# A helical minibinder against a viral AP2 domain protein

Target, a viral AP2 domain protein: MSKLNEEHRNKISQSKMKHNGSNKHPKEYSAWKSMRNRCNNPNYHSYHRYGGRGIKVCDRWNDFNNFIEDIGTAPDKNYQLDRIDNNDDYKPNNCRWVTPKENANNRKKYNSKSGYTGVYFRKSKQKYEVNVAIDRKYKHIGVYKTLKEAVNARKEFIINYNKEYGTSLKYEEFVE

Starting binder, 72 residues: SEEMEKKLYKLAAYILEQQGPDYVSAFMDLVFGTDPDDELDEEDKELVREIRQSGKDHDNQDMLDLLDEVMQ

Predicted structure:
């Protein structure tokens, strides 16, 4: 590193101090602001799913620069701030940047052999088992004679869960 | 049995937490789609090895014990 690079770095550092983090890291700053609103602002539209559930932001992240230091910048605009455990707080060891599809690509997006998420043909019973993964928990919903019944049962469970808890869990429609 | 099903779902929760939804989906397809007396194919054997390694990596002896019981 030359002395010119050191002087340039110092000028960049001072520029960061003079500018709000939103100018240099607009995606990260927006995510940081939204995270704090979800946890700390009772008037925020999704508060009941976060702060209203007791989900907090660690004290260190009251300073945006600490947030960036701990979790880094998003690799590109498609990345979203994600909690590894949705029942735990926003903190360095529980947060990461992910795309909606990044986790799906890890195992080459394994789908159930039935073609429907959470629906499994149980050979011993000749019936379909239905399960739902919610907040790092795995719940058994029921056993159904036909694929259609199983897919619809999973759909209805998720619709009711979303209504009760204000969540937006995805479900699939049965395709004839 | 009801006791074995409880163990299966407890094991599934560990797999979900440690390895994610695609791993638990693959494991449940294996368990529900395989007769007890059938030999696992190489793909299924590799899946079980990956799950066992995850239990070891997380020092989760309960998970390792459950895997052994479920796969008997």
């Amino acid at each position: 590193m030359s002395k010119l690079n050191e002087e340039h770095r110092n000028k960049i550092s001072q520029s960061k101090m003079k500018h709000n983090g939103s100018n240099k890291h607009p995606k990260e700053y927006s995510a940081w602001k939204s995270m704090r609103n979800r946890c700390n602002n009772p008037n925020y539209h999704s508060y009941h799913r976060y702060g209203g559930r007791g989900i907090k932001v660690c004290d260190r992240w009251n300073d945006f620069n600490n947030f960036i230091e701990d979790i880094g910048t998003a690799p590109d605009k498609n990345y979203q701030l994600d909690r590894i455990d949705n029942n735990d707080d926003y903190k360095p060891n529980n947060c990461r940047w992910v795309t909606p599809k990044e986790n799906a690509n890890n195992r080459k997006k394994y789908n159930s052999k039935s073609g429907y998420t959470g629906v499994y043909f149980r050979k011993s019973k000749q019936k379909y088992e239905v399960n739902v993964a919610i907040d790092r928990k795995y719940k058994h919903i029921g056993v159904y004679k036909t694929l259609k019944e199983a897919v619809n049962a999973r759909k209805e469970f998720i619709i009711n869960y979303n209504k009760e808890y204000g969540t937006s869990l995805k479900y699939e429609e049965f395709v004839e | 049995s009801e006791e074995m099903e409880k163990k299966l779902y407890k094991l599934a929760a560990y797999i979900l937490e440690q390895q994610g939804p695609d791993y638990v989906s693959a494991f449940m397809d294996l368990v529900f789609g395989t007769d007890p007396d059938d030999e696992l194919d190489e793909e299924d054997k590799e899946l079980v090895r990956e799950i066992r390694q995850s239990g070891k990596d997380h020092d989760n002896q309960d998970m390792l014990d459950l895997l052994d019981e479920v796969m008997q």

The site is a patch of target strands carrying Y120, R122, E129, Y138 and H140, flanked by a basic loop around Y110. Binder helix 1 lies against the target's E129, Y138 and H140, helix 2 runs from Y110 across Y120 to K123, and helix 3 reaches the basic loop.

All structures and changes in binding described here are predicted, not measured. Each trial is compared with the reference, the best design up to that point.

## Trial 1: E5→D

E5→D is modeled here, and it appears to enhance binding. On helix 1, the shorter aspartate keeps the salt bridges to target R122 and K125 and still sits near the like-charged E129. The pose shifts, and binder Y9 and M28 stop packing against target Y138, so the contacts offer no clear reason for the gain. D5 is carried forward.

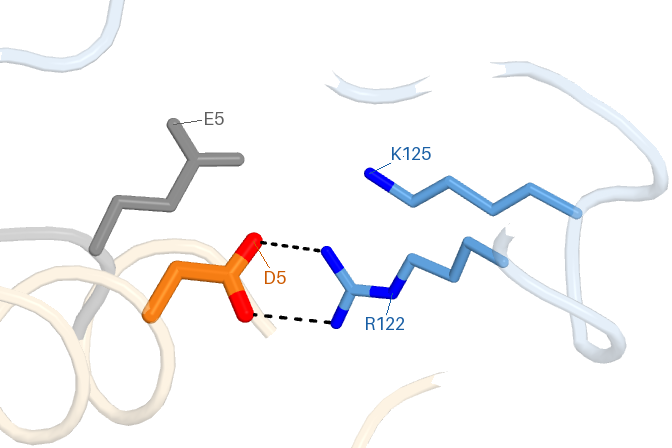
E5→D, with the old side chain in gray, the new one in orange and target R122 and K125 in blue. Dashes in these pictures mark polar contacts in a single prediction; the text goes by what most predictions agree on, which may be fewer bonds.

## Trial 2: M28→N

With M28→N, the binder is predicted to bind about equally well. Like methionine, asparagine at this helix 2 position rests against target Y120, and its amide adds a hydrogen bond to Y138. Binder Y9 regains target Y138, and binder D38 pairs with target K123. The new bond may only offset the loss of nonpolar surface. The reference keeps M28.

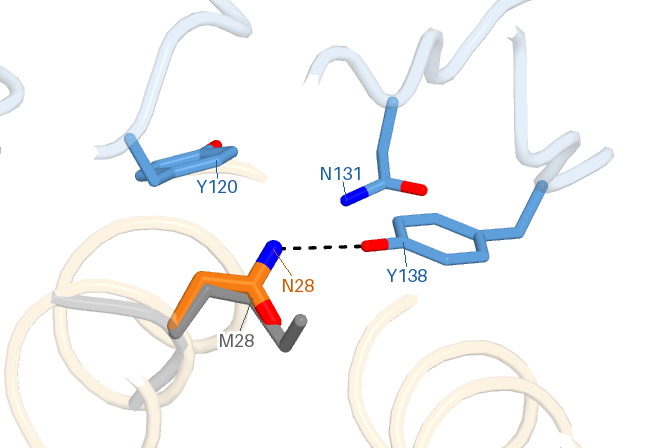
M28→N beside target Y120, N131 and Y138, with the old binder laid onto the new pose.

## Trial 3: Y9→D/L16→T

Under Y9→D/L16→T, predicted binding is worse. Both positions lie on helix 1. Y9 hydrogen-bonds to target E129 and H140 and packs against H140, whereas aspartate reaches neither and engages Y138 as the pose shifts. T16 keeps leucine's target neighbors, A133, R136, K137 and Y138. Losing the tyrosine's contacts is the likelier cost, though the pair cannot be separated. Neither is kept.

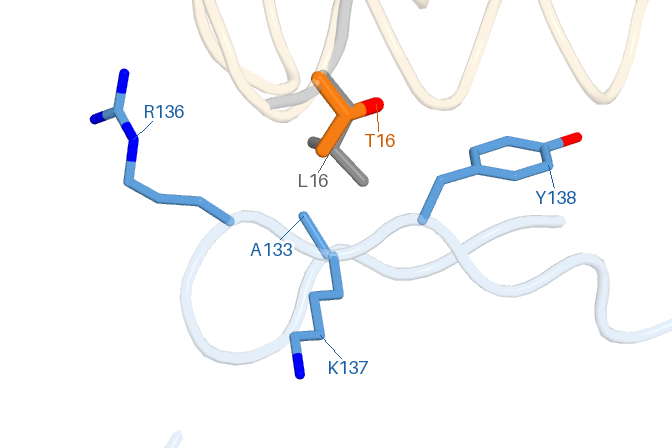
L16→T among target A133, R136, K137 and Y138, with the old binder laid onto the new pose.

## Trial 4: Y9→F

Y9→F may render the binder less potent than the reference. The ring still lies against target H140, but without the hydroxyl the hydrogen bonds to E129 and H140 disappear. The pose moves, and binder S25 loses its hold on target Y110 and Y120. This single mutation suggests that position 9 needs the hydroxyl, which aspartate also lacks. Y9 stays.

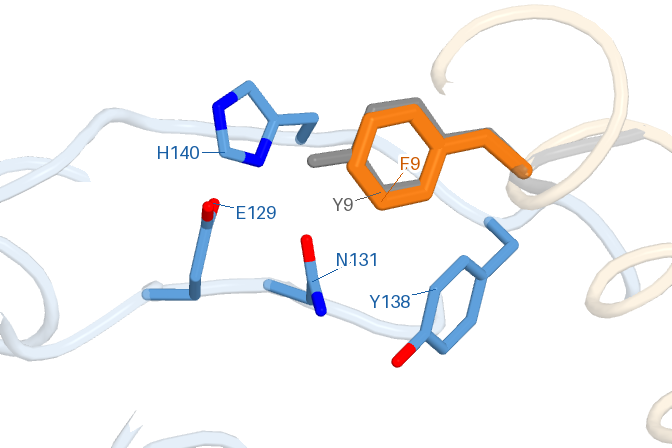
Y9→F near target E129, N131, Y138 and H140, with the old binder laid onto the new pose.

## Trial 5: L16→R

L16→R likely makes a far poorer binder, and the model cannot place it reliably on the target. Leucine sits against target A133, R136, K137 and Y138. Arginine would bring a long, positive side chain next to two basic residues, so repulsion or crowding is plausible, although there are no new contacts to inspect. L16 is retained.

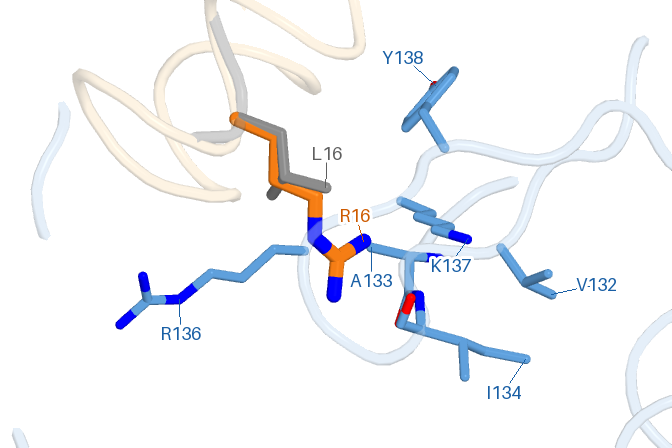
L16→R laid onto the reference pose, near target A133, R136, K137 and Y138.

## Trial 6: A12→V/L47→I

The modeled pair A12→V/L47→I appears to impair binding severely, leaving no trustworthy pose. In the reference, A12 on helix 1 packs against target Y138, and L47 on helix 3 against R107. Both replacements are β-branched and less suited to a helix, and valine may not fit against the tyrosine ring. Either could be responsible, and both are dropped.

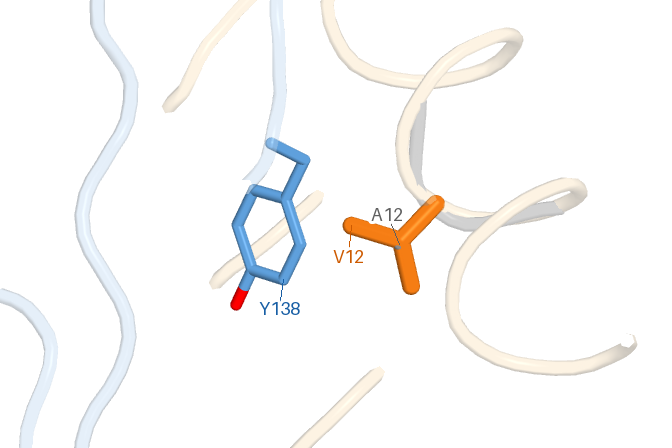
A12→V laid onto the reference pose, beside target Y138.

## Trial 7: S25→E/F32→L

If S25→E/F32→L is made, the binder is expected to bind better. Both sit on helix 2. Glutamate keeps serine's contact with target Y110 and its hydrogen bond to Y120, adds packing against T117 and Y120, and reaches the backbone of G118 with a new hydrogen bond. L32 reproduces phenylalanine's packing against target Y120, R122 and E129 and its main-chain hydrogen bond with K123.

Elsewhere, binder Y9 and M28 return to target Y138, while D5 loses its salt bridge to target K125. Glutamate's reach is an attractive explanation, but neither mutation is tested alone. Both enter the reference.

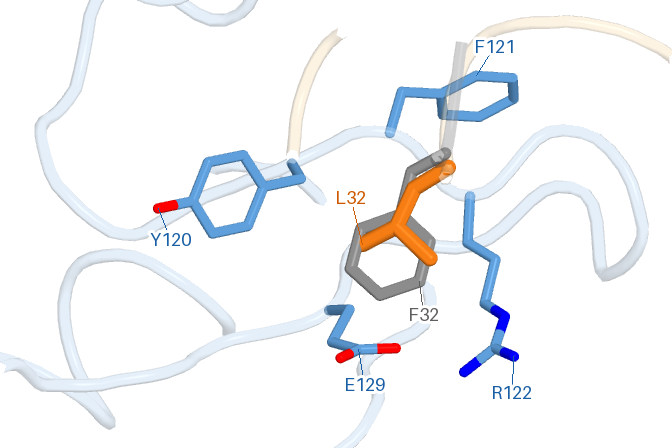
F32→L against target Y120, F121, R122 and E129, with the old binder laid onto the new pose.

## Trial 8: Q19→L/V24→A

Under Q19→L/V24→A, computed binding is better. Position 19, on helix 1, has no persistent target contact with either side chain. On helix 2, valine packs against target Y138, while alanine only grazes it. The pose shifts: binder Y9 gains target N131 and Y23 gains Y110, while binder L16 leaves target A133 and R136. Less bulk at 24 may let the helices settle differently, and both new residues favor helix formation, but the contacts do not settle the cause. Both are carried forward.

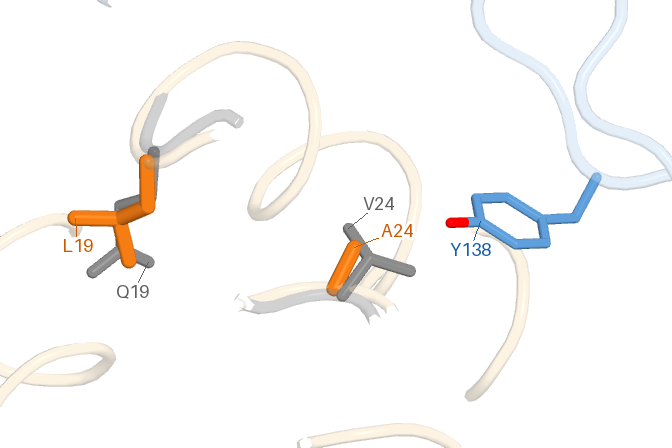
V24→A and Q19→L with target Y138, the old binder laid onto the new pose.

## Trial 9: E17→S

E17→S is predicted to render the binder less potent. Glutamate on helix 1 forms a salt bridge with target R136, whereas the short, neutral serine makes no lasting contact. Binder E25 also loses its hydrogen bond to target Y120. The missing charge pair is the most direct explanation, and E17 stays.

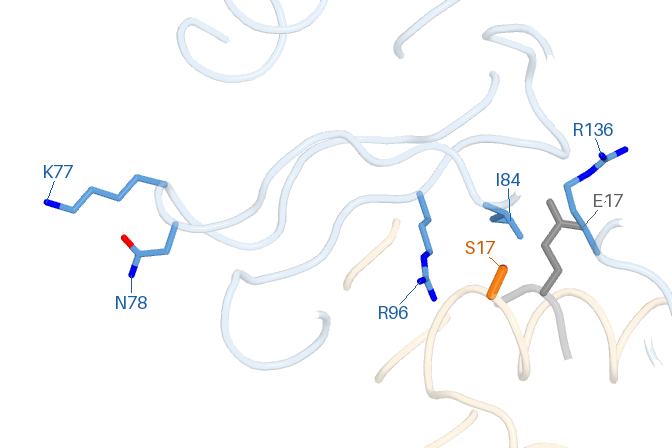
E17→S, with target K77, N78, I84, R96 and R136.

## Trial 10: E17→R

E17→R likely gives a poorer binder than the reference. Arginine packs against target R136 and hydrogen-bonds to its backbone, but it puts like charges together where there was a salt bridge. The pose shifts, taking binder Y23 and E43 off target Y110. Together with the serine result, this suggests that the negative charge is what counts at 17. Glutamate is retained.

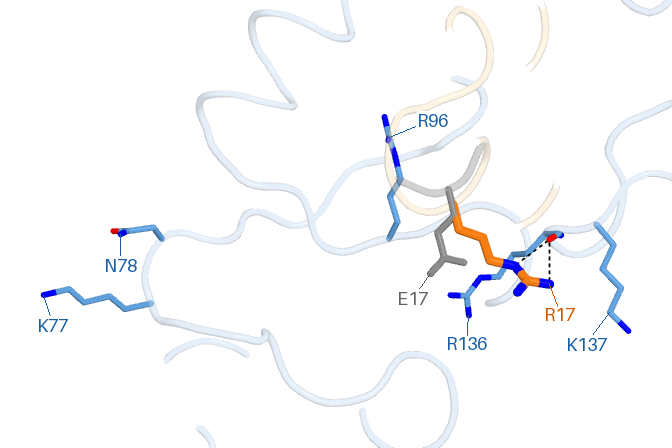
E17→R, with target K77, N78, R96, R136 and K137.

## Trial 11: K56→I

In the model, K56→I appears to impair binding. Neither side chain at this helix 3 position contacts the target consistently. Small changes appear elsewhere, including loss of the hydrogen bond between binder E25 and target Y120, but nothing at position 56 explains the result. The mutation is not kept.

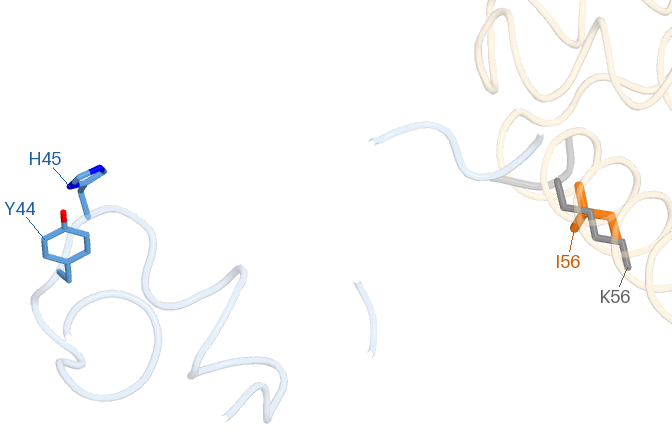
K56→I, with target Y44 and H45.

## Trial 12: E46→Y/L47→K

With E46→Y/L47→K, the binder is expected to bind worse. In the reference, these helix 3 residues face the basic loop: E46 pairs with target K109, and L47 packs against Y110. Neither replacement holds a target contact, and binder Y23, E43 and E50 also let go of Y110 as the pose shifts. Removing an acid and adding a base probably suits this positive loop poorly, though the individual effects are unknown. The reference stands.

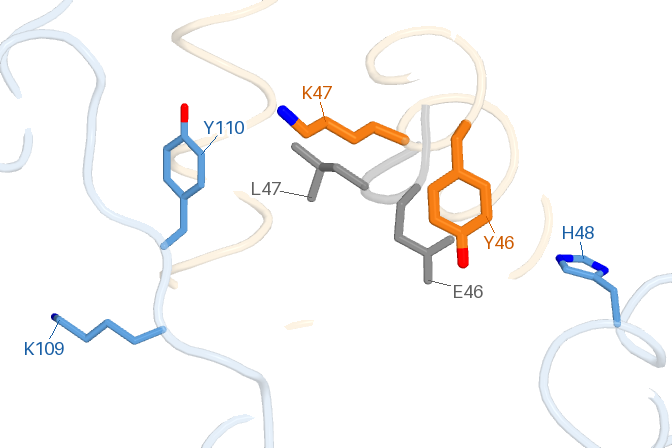
E46→Y and L47→K, with target H48, K109 and Y110.

## Trial 13: L19→M/D22→N

Under L19→M/D22→N, modeled binding is worse. D22, on helix 2, hydrogen-bonds to the backbone of target K109 and Y110. Asparagine still touches Y110 but bonds to the backbone of N106 and K108, and M19 picks up a contact with target E102. In the shifted pose, binder Y23, E43 and L47 all leave Y110. The carboxylate may set the binder's position along this loop, but the methionine could contribute too. Neither is adopted.

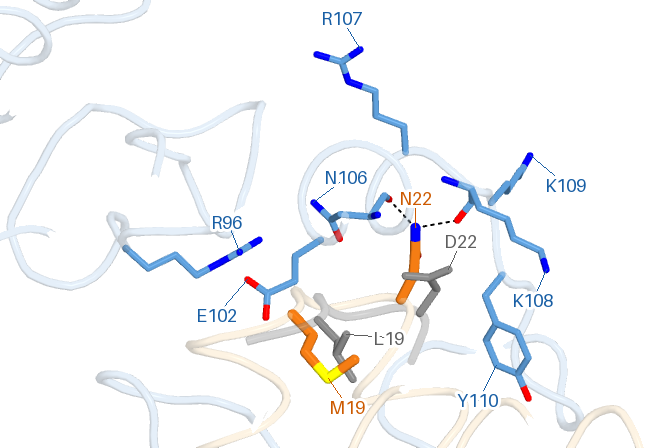
D22→N and L19→M, with target E102, N106, K108, K109 and Y110.

## Trial 14: E25→D/D59→E

E25→D/D59→E may render the binder far less potent. Aspartate keeps the charge and the hydrogen bond to target Y120, but it loses T117 and the G118 backbone and bonds to Y138 instead. Binder Y9 stops packing against that tyrosine. Position 59, in a binder loop, has no stable target contact either way. Side-chain length at 25 thus seems important, though an indirect effect from 59 is possible. Both are discarded.

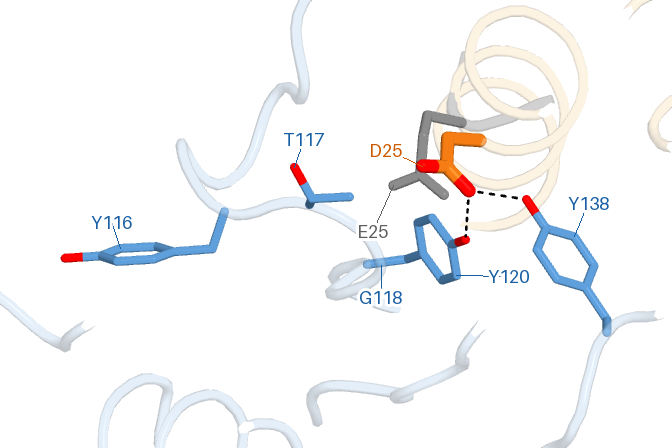
E25→D, with target Y116, T117, G118, Y120 and Y138.

## Trial 15: D29→E/D38→E

D29→E/D38→E likely makes a much poorer binder. On helix 2, E29 keeps aspartate's packing and hydrogen bond to the backbone of target K113, and adds a hydrogen bond to S112 and packing against S112 and Y120. In the following binder loop, E38 preserves the salt bridge to target K123. The contacts do not account for so large a drop, a reminder that added contacts need not improve a design. Both aspartates stay.

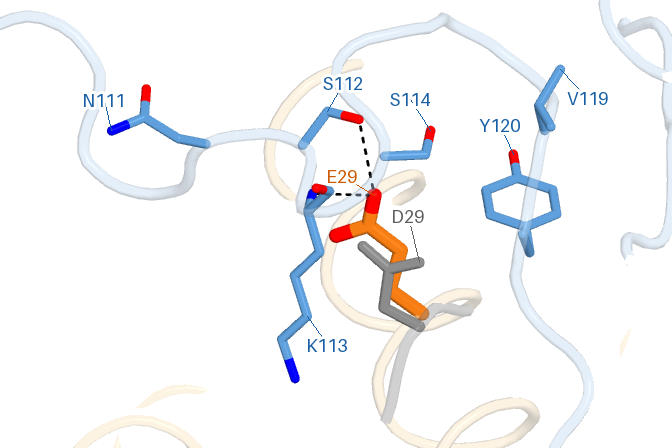
D29→E, with target N111, S112, K113 and Y120.

## Trial 16: A24→T/L32→Q

When A24→T/L32→Q is modeled, binding appears greatly impaired, and no dependable pose emerges. L32 lies against target Y120, R122 and E129, a site that accepts phenylalanine or leucine and may be unfavorable for a polar amide. Threonine adds a polar, branched side chain where alanine just brushes target Y138. The similarly sized valine gave a bound pose earlier, so bulk at 24 alone is an unlikely cause. Neither mutation is kept.

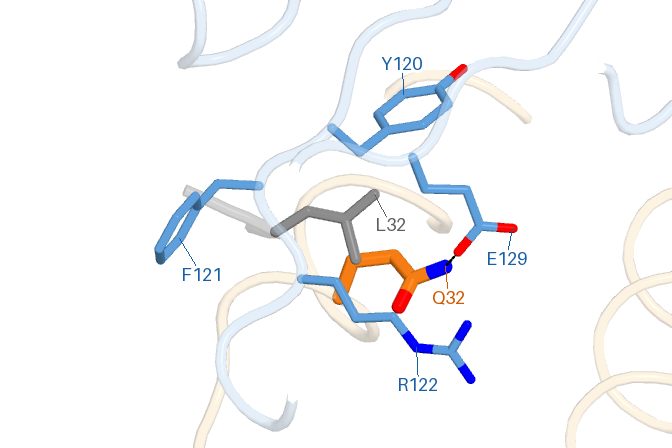
L32→Q, with target Y120, F121, R122 and E129.

## Trial 17: E25→T/Q53→N

If E25→T/Q53→N is made, the binder is predicted to bind worse. Threonine packs against target S112 and Y120 in a shifted pose, but it loses T117 and the hydrogen bonds to G118 and Y120. Position 53, on helix 3, stays out of regular contact. Serine, aspartate and threonine at 25 all miss G118, which supports a role for glutamate's reach, although each comparison includes a second mutation. The reference is unchanged.

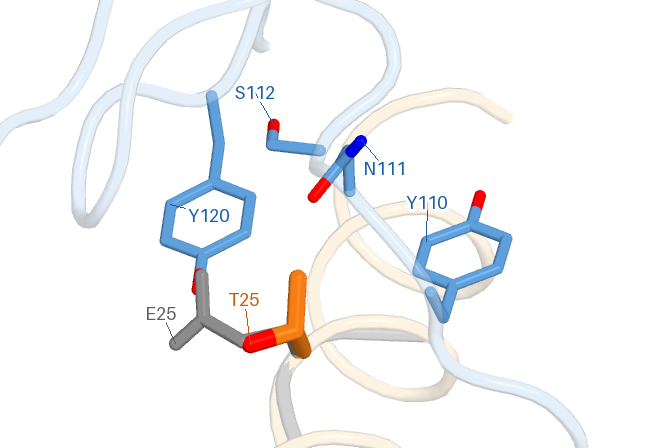
E25→T near target Y110, N111, S112 and Y120, with the old binder laid onto the new pose.

## The best design

The best design comes from trial 8 and carries E5→D/Q19→L/V24→A/S25→E/F32→L. It is predicted to bind far better than the starting binder, and its interface is modeled with confidence.

Final sequence: SEEMDKKLYKLAAYILEQLGPDYAEAFMDLVLGTDPDDELDEEDKELVREIRQSGKDHDNQDMLDLLDEVMQ

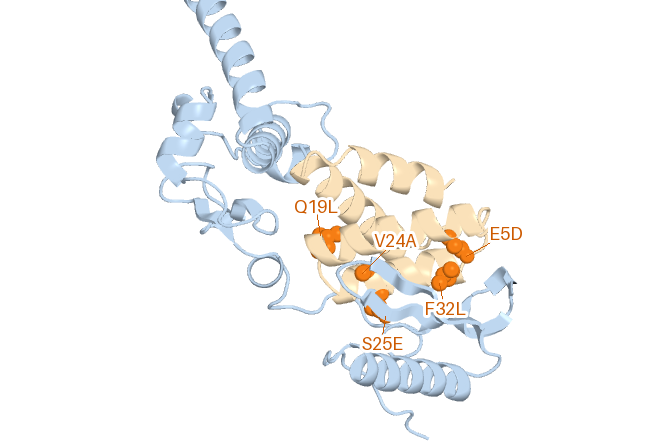
The final complex, with the target in pale blue, the binder in pale orange and the side chains that differ from the start as orange spheres.

## What this target wants

On helix 1, the predictions favor a tyrosine at binder position 9, with its hydroxyl bonded to target E129 and H140. They also favor acids facing the target's arginines, D5 at R122 and E17 at R136. Binder A12 and L16 supply nonpolar packing against target Y138.

On helix 2, they favor a glutamate at 25, long enough to reach the target's G118 backbone, and a hydrophobic residue at 32 against Y120, R122 and E129. Position 28 accepts methionine or asparagine. Around target Y110 and its neighboring lysines, the preferred binder residues are the acids D22 and E46 and the nonpolar L47. Alanine at 24, leucine at 19 and aspartates at 29 and 38 are also favored, though, like several of these preferences, only on the evidence of paired mutations.

The predictions argue against arginine at 16 or 17, beside the target's basic R136, and against losing the hydroxyl at 9 or the acid at 17. Less directly, they disfavor a shorter side chain at 25, a polar one at 32, β-branching at 12 or 47, and added positive charge facing the basic loop. Even swaps between aspartate and glutamate need checking, because this surface appears sensitive to reach as well as charge.